# Side chain by side chain: a minibinder for a beta-lactamase regulator

The target is the negative regulator of beta-lactamase expression from Pseudomonadota.

Target sequence: MPTALIAENIRHLVVHCADTPDEEALDARAIHDMHLGFGWHGIGYHWVICRDGTLQSGRPEYWVGAHVKGHNEISLGVCLIGRQNFTDAQMQTLKSLLTRWRKDYPQAEICGHCDFDYTDKTCPNFDVANWCVQHNISAKAEWI

Starting binder sequence: MKIISKLGKYLRIKPDSDEELLELIEKYLKEGFRILVVKVVDLDEVYDPDAEPLEPGYIVIWVLMFNPKTGEYVSLVHIRRR

Backbone model:
Amino acid sequence: MPTALIAENIRHLVVHCADTPDEEALDARAIHDMHLGFGWHGIGYHWVICRDGTLQSGRPEYWVGAHVKGHNEISLGVCLIGRQNFTDAQMQTLKSLLTRWRKDYPQAEICGHCDFDYTDKTCPNFDVANWCVQHNISAKAEWI
Amino acid sequence: MKIISKLGKYLRIKPDSDEELLELIEKYLKEGFRILVVKVVDLDEVYDPDAEPLEPGYIVIWVLMFNPKTGEYVSLVHIRRR
Repeated sequence: MPTALIAENIRHLVVHCADTPDEEALDARAIHDMHLGFGWHGIGYHWVICRDGTLQSGRPEYWVGAHVKGHNEISLGVCLIGRQNFTDAQMQTLKSLLTRWRKDYPQAEICGHCDFDYTDKTCPNFDVANWCVQHNISAKAEWI
Repeated sequence: MKIISKLGKYLRIKPDSDEELLELIEKYLKEGFRILVVKVVDLDEVYDPDAEPLEPGYIVIWVLMFNPKTGEYVSLVHIRRR
């Protein structure tokens, strides 16, 4: 049985990229296949944003994901297909999702995978917190 | 070579060696597939908490190939020591 993700325990809303070539229009099915190949129970992200801006579900938000070492049990993950030059459609979809998540998880911070101390990765290859500021989304938890 | 699964238009293969990975890539290129993705994943930096853990020091070389004439994918998942 999948491990339940307890909504009240969520502290991180994490933005990833697939680190796949920007010109290749992959989707959640390709990521799911890759993660099955690792021996996992399928896609580790909760959401995928395709190159055309299509939002696809991954793991249900009520299941623990597989996307950030040591923090899976307190986080949700969204994956932008591509590596570095994300489309306007993708970024509009990301804004919509993060706006909803900000409201649904006021206790959580929004960050990029690269913002965790354990990794040298640069994923998602842009400053998520600064991007949030530019789009009127508070990246910090609402602990006032 | 181990064929892990075939689901619809996806065939997933686990090569037994670097040499077999290269042979499979060449085979599928000759069959009209093109390479979409070559990705190296460090399994020490990500894991599924519900999956059986691997020993440290392993990487995955993932090669995703696509045949535009048939719409078929071949996913080569080569797990090896770093």

All structures and binding changes here are computed predictions, unconfirmed by measurement.

## Round 1: Glu45→Tyr

Within the binder, the Glu45→Tyr swap sharply decreases predicted affinity for the target. Glu45 sits in a long binder loop and hydrogen-bonds to the target's Thr119. With a bulky, neutral ring in place of the acid, the binder cannot be placed reliably on the target, so its new contacts are unknown. The starting sequence remains the working design, the one each new swap is made on and compared with.

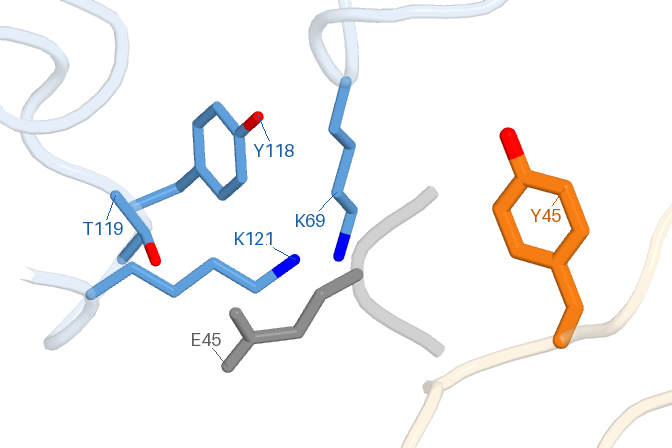
Glu45→Tyr laid onto the earlier design's pose, with the old side chain gray, the new one orange, and target residues Lys69, Tyr118, Thr119 and Lys121 blue. These views use one predicted model apiece and draw its polar contacts as dashes; a bond that most other predictions lack is treated as absent in the text.

## Round 2: Glu45→Arg

The Glu45→Arg variant's predicted engagement with the target fades badly. Reversing the charge again leaves no trustworthy bound arrangement. Both replacements remove the acid that bonds to target Thr119, which suggests that the loop in this design leans on that link. Glu45 stays.

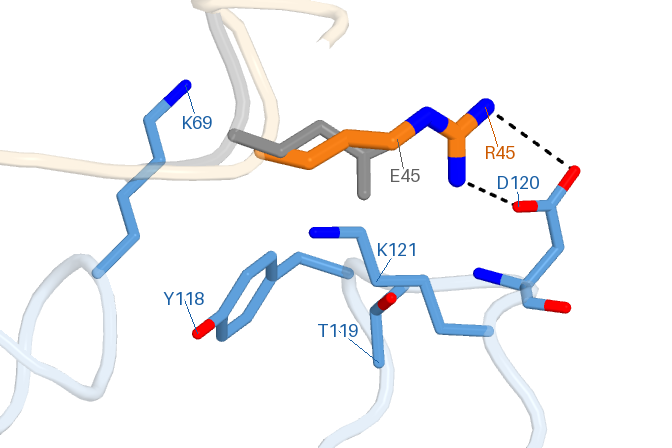
Glu45→Arg beside target residues Lys69, Tyr118, Thr119, Asp120 and Lys121.

## Round 3: Tyr47→Glu

For the Tyr47→Glu variant, we'd expect binding to be much stronger than the working design's. Tyr47, in the same binder loop, offers only a backbone hydrogen bond to target Asn72. Glutamate lies against the target's Lys69 and hydrogen-bonds to both Asn72 and the backbone of Gly70. A flexible hydrogen-bond acceptor probably suits this polar target loop better than an aromatic ring does.

Other contacts shift too, and binder Glu45 loses its bond to target Thr119. Glu47 joins the working design.

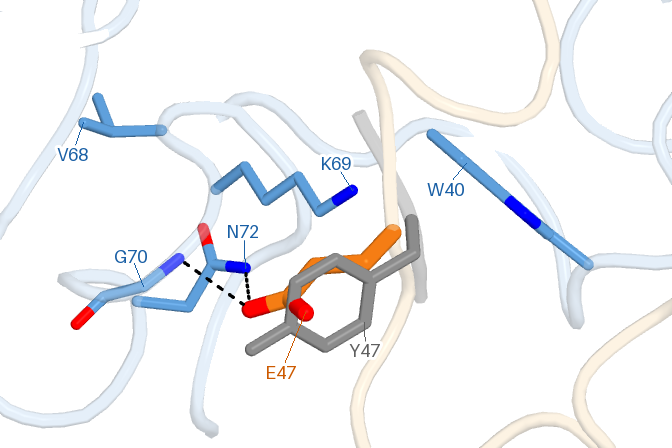
Tyr47→Glu with target residues Trp40, Val68, Lys69, Gly70 and Asn72.

## Round 4: Leu43→Trp

With Leu43→Trp in place, the binder is predicted to underperform the working design. Leu43 rests its side chain on target Phe38, while tryptophan finds no lasting contact. Farther along the binder loop, Asp44 and Glu47 lose contacts with the target's Lys69 and Gly70. The large ring may fit poorly and unsettle its neighbours, and leucine is kept.

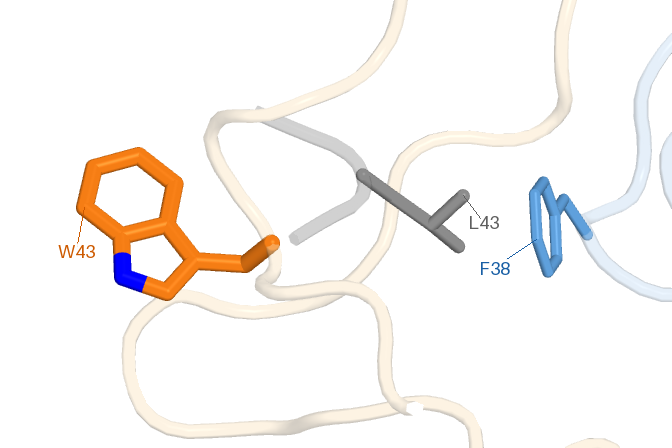
Leu43→Trp next to the target's Phe38.

## Round 5: Trp62→Tyr

The Trp62→Tyr swap lowers the binder's computed affinity. Trp62, on the fourth strand, leans against Ala30 and Met34 of a target helix. Tyrosine touches the target's Asp33, Met34, Gly37 and Phe38, and hydrogen-bonds to Asp33 and the Met34 backbone.

That looks richer locally, but binder residues Leu43, Asp44 and Val46 let go of the target's Phe38, Lys69 and Trp40. The new fit at the helix may come at the loop's expense. Trp62 stays.

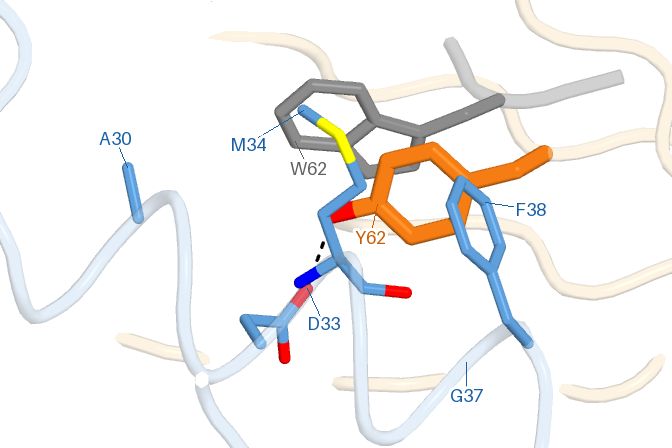
Trp62→Tyr among target residues Ala30, Asp33, Met34, Gly37 and Phe38.

## Round 6: Lys39→Tyr

The Lys39→Tyr variant's modelled engagement remains about steady. On the binder's third strand, lysine hydrogen-bonds to the backbone of target Ala18 and touches Met34. Tyrosine keeps the Met34 contact and trades the bond for contact with target Asp19. The exchange appears roughly even, and the working design keeps lysine.

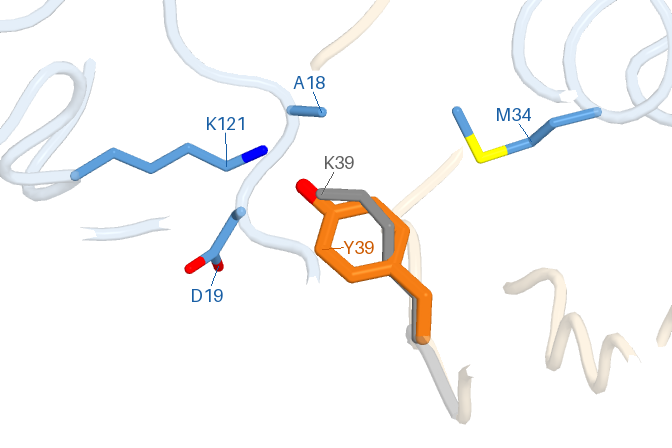
Lys39→Tyr with target residues Ala18, Asp19, Met34 and Lys121.

## Round 7: Asp48→Leu

For Asp48→Leu, we'd expect far weaker binding than the working design's. The binder's loop residue Asp48 nestles against target Trp40 and Ala66 and forms a salt bridge with Arg59. Leucine retains only the Trp40 contact.

Binder Asp50 takes over the bridge to target Arg59, apparently without making up the loss. Leucine is branched much like aspartate but has no charge to offer an arginine, a likely part of the problem. Asp48 is retained.

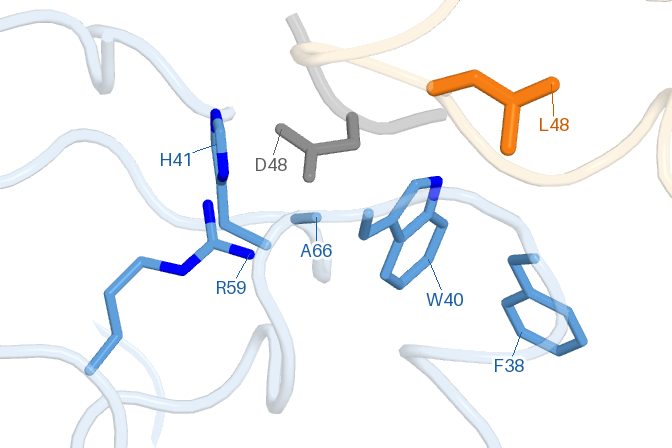
Asp48→Leu among target residues Phe38, Trp40, His41, Arg59 and Ala66.

## Round 8: Leu36→Ile

With Leu36→Ile in place, the binder falls behind the working design in the predictions. Both side chains reach from the third strand to target Glu24, so the local contact doesn't explain the drop. Elsewhere, binder Leu43 parts from target Phe38, and binder Asp50 from target Pro2. Branching closer to the backbone may alter how the binder sits. Leucine stays.

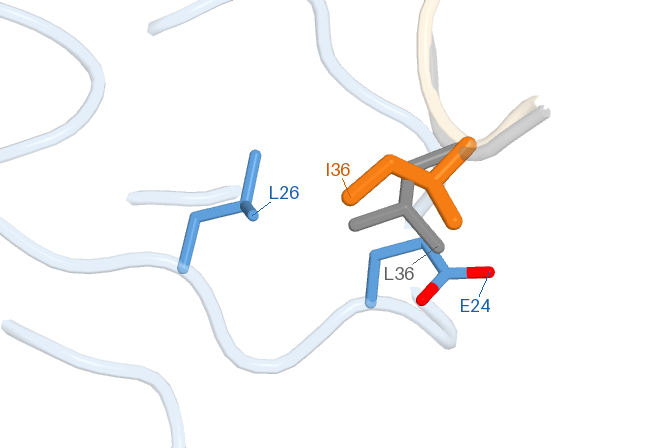
Leu36→Ile beside the target's Glu24 and Leu26.

## Round 9: Val60→Ala

Within the binder, Val60→Ala increases predicted affinity. This fourth-strand position meets target Phe38 both before and after the swap. Binder Arg12 now settles against target Asp33, while binder Ser75 loses its hydrogen bond to that residue and binder Lys39 leaves target Met34.

The contacts give no clear cause, though a smaller side chain may leave the target's phenyl ring more room. Ala60 is carried forward alongside Glu47.

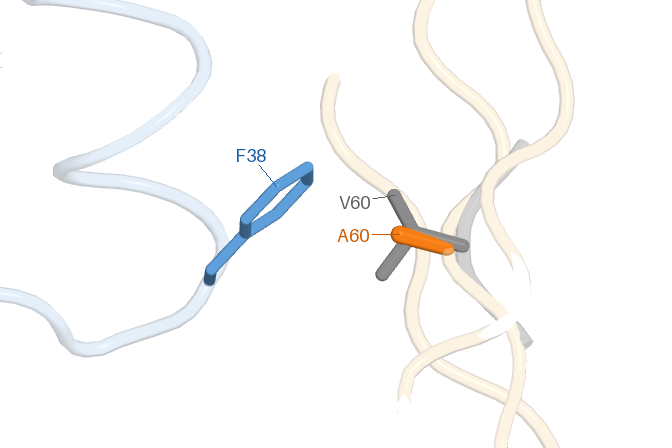
Val60→Ala next to the target's Phe38.

## Round 10: Asp50→Gly

The Asp50→Gly variant's engagement is predicted to hold about level. Asp50, in the binder loop, touches the target's Pro2 and Thr3 and hydrogen-bonds to Thr3. Glycine gives all of that up, keeping only a backbone bond to target His41.

Meanwhile, binder Asp48 gains a bond to the backbone of target His41, and binder Pro49 reaches target Glu73. Either these compensate or the contacts at the target's N-terminus contribute little. The swap is not adopted.

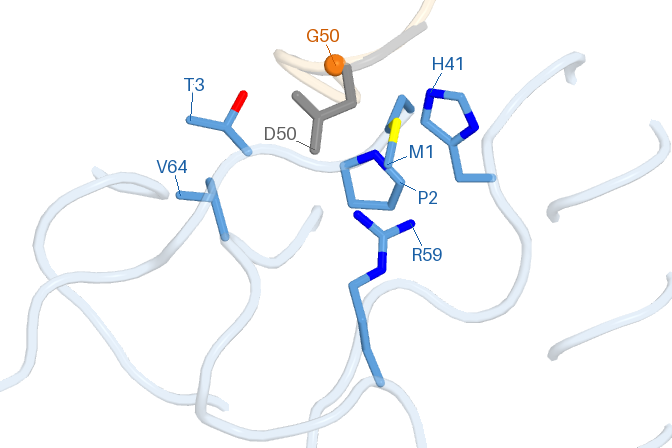
Asp50→Gly with target residues Pro2, Thr3, His41, Arg59 and Val64.

## Round 11: Asp48→Asn

We'd expect the Asp48→Asn variant to bind more weakly than the working design. Asparagine has nearly the same shape as aspartate and preserves the contacts with target Trp40 and Ala66, but the salt bridge to target Arg59 again passes to binder Asp50. The penalty is milder than leucine's, suggesting that a small polar shape does part of the job and charge adds to it. Aspartate remains.

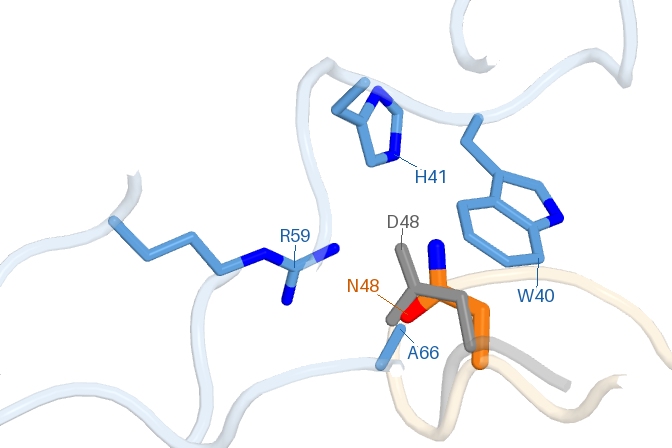
Asp48→Asn among target residues Trp40, His41, Arg59 and Ala66.

## Round 12: Asp48→Lys

With Asp48→Lys in place, the binder is predicted to trail the working design by a wide margin. Lysine touches target Trp40 but loses Ala66 and the bridge to Arg59. Binder Asp50 pairs with that arginine and gives up some of its hold on the target's N-terminus. A long, positive side chain probably mismatches this site in both shape and charge, and it is left out.

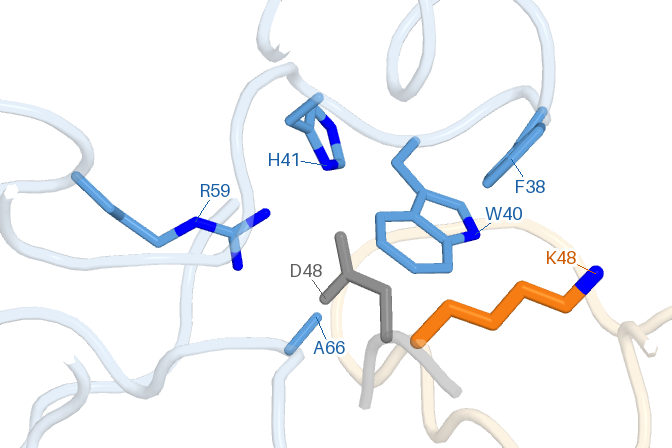
Asp48→Lys with target residues Phe38, Trp40, His41, Arg59 and Ala66.

## Round 13: Asp48→Val

The Asp48→Val swap greatly reduces the binder's computed affinity. Valine is compact, yet it too holds only target Trp40, leaving target Arg59 to binder Asp50. Every replacement tried here loses the salt bridge, and those that also lose target Ala66 fare worst. Small size alone seems insufficient, and Asp48 keeps its place.

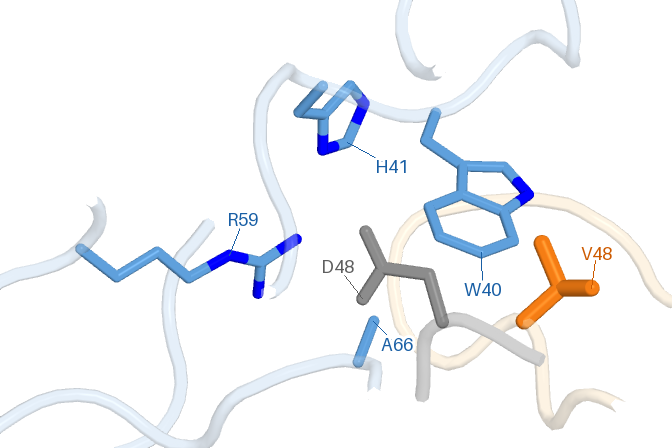
Asp48→Val beside target residues Trp40, His41, Arg59 and Ala66.

## Round 14: Glu45→Arg

On the current working design, Glu45→Arg leaves predicted engagement roughly unchanged. Binder Glu45 now only grazes the target's Lys69, Asp120 and Lys121, and arginine lies against target Thr119.

The same swap is very costly in round 2, before Glu47 and Ala60 are present. Plausibly Glu47 now secures this stretch of the binder loop, making position 45 less important. A swap's effect can depend heavily on the sequence around it. With no gain on offer, Glu45 stays.

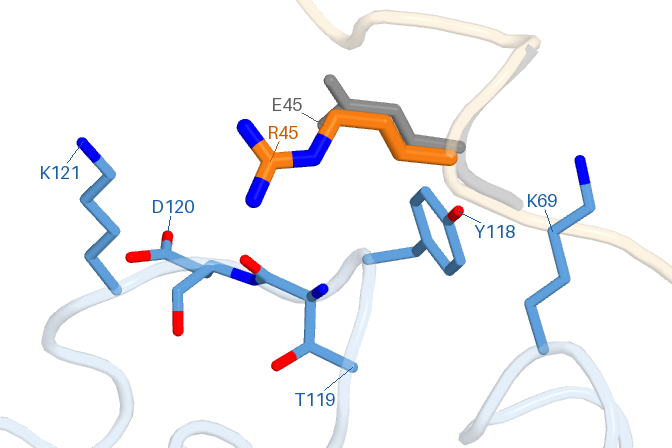
Glu45→Arg with target residues Lys69, Tyr118, Thr119, Asp120 and Lys121.

## Round 15: Arg12→Val

For the Arg12→Val variant, we'd expect stronger binding than the working design's. Arg12, on the binder's second strand, forms a salt bridge with target Asp33 and touches both it and target Leu36. Valine simply sits against Asp33.

New contacts appear between binder Ile4 and target Leu36, and between binder Trp62 and target Thr20. Valine favours strands and has little flexibility to lose on binding, which together with the new packing may outweigh the salt bridge. Val12 enters the working design.

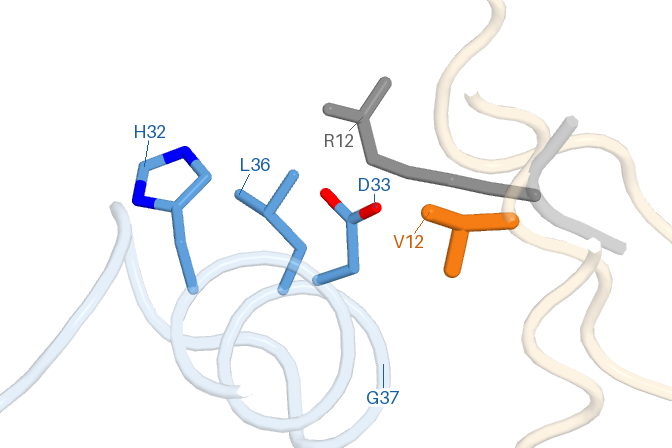
Arg12→Val with target residues His32, Asp33, Leu36 and Gly37.

## Round 16: Val77→Thr

With Val77→Thr in place, the binder is predicted to roughly match the working design. From the fifth strand, both side chains cover the target's Gly37 and Phe38, although binder Trp62 loses touch with target Thr20 in the variant. Threonine shares valine's branched shape, and the site seems to tolerate its hydroxyl. Valine is kept.

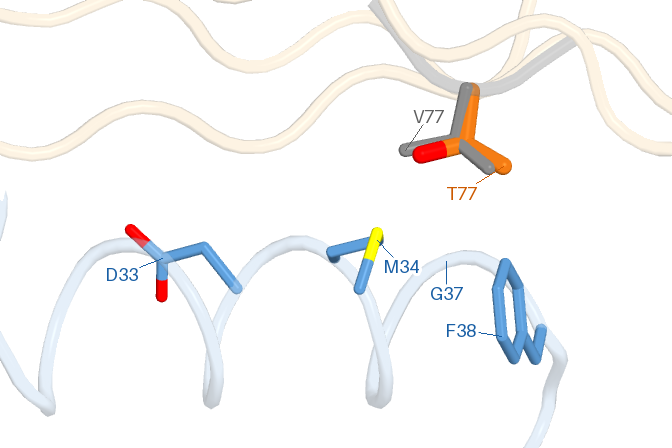
Val77→Thr beside target residues Asp33, Met34, Gly37 and Phe38.

## Round 17: Leu54→Pro

Within the binder, Leu54→Pro makes no clear difference to predicted affinity. Neither residue keeps a consistent contact with the target from this loop position. Proline restricts the backbone, but apparently without disturbing the part of the loop that meets the target. The working design is unchanged.

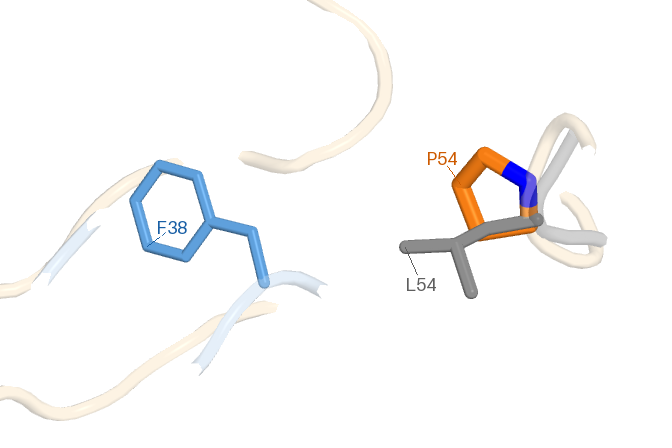
Leu54→Pro shown with the target's Phe38.

## The final design

The best design overall carries Arg12→Val, Tyr47→Glu and Val60→Ala. It is predicted to bind far better than the starting sequence, and its interface is modelled with confidence.

Final binder sequence: MKIISKLGKYLVIKPDSDEELLELIEKYLKEGFRILVVKVVDLDEVEDPDAEPLEPGYIAIWVLMFNPKTGEYVSLVHIRRR

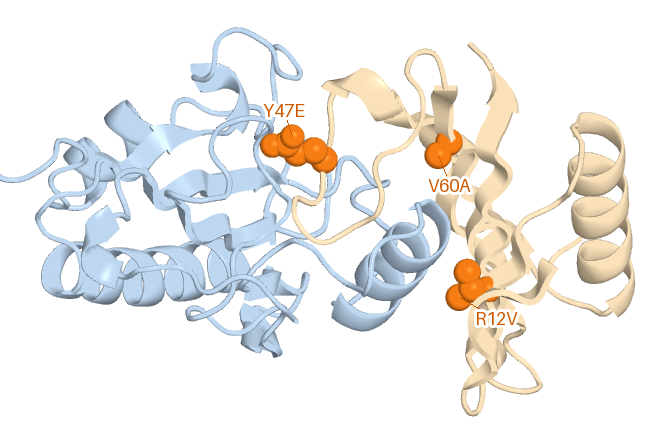
The whole final complex, with the target pale blue, the binder pale orange, and side chains that differ from the start as orange spheres.

## What this target wants from a binder

The predictions favor a pair of acids in the binder's long loop. Glutamate at position 47 meets the target's Lys69, Gly70 and Asn72 and brings the one large gain. Aspartate at position 48 fits against target Trp40 and Ala66 while pairing with Arg59. Hydrophobic or positive replacements there are very costly, and even asparagine falls short.

Around the target helix that bears Asp33, Met34 and Phe38, the predictions favor nonpolar binder side chains of particular sizes: valine at 12, leucine at 43, alanine at 60 and tryptophan at 62. They argue against tryptophan at 43 and tyrosine at 62, as well as isoleucine at binder position 36, opposite target Glu24. Each of those comes with lost contacts in the binder loop.

The binder has more freedom at positions 39, 50, 54 and 77, at least for the swaps tried, and position 45 accepts arginine once Glu47 and Ala60 are present. Overall, the predictions favor keeping the acidic loop seated and the helix-facing side chains well fitted, and avoiding local gains that pull the loop away from the target.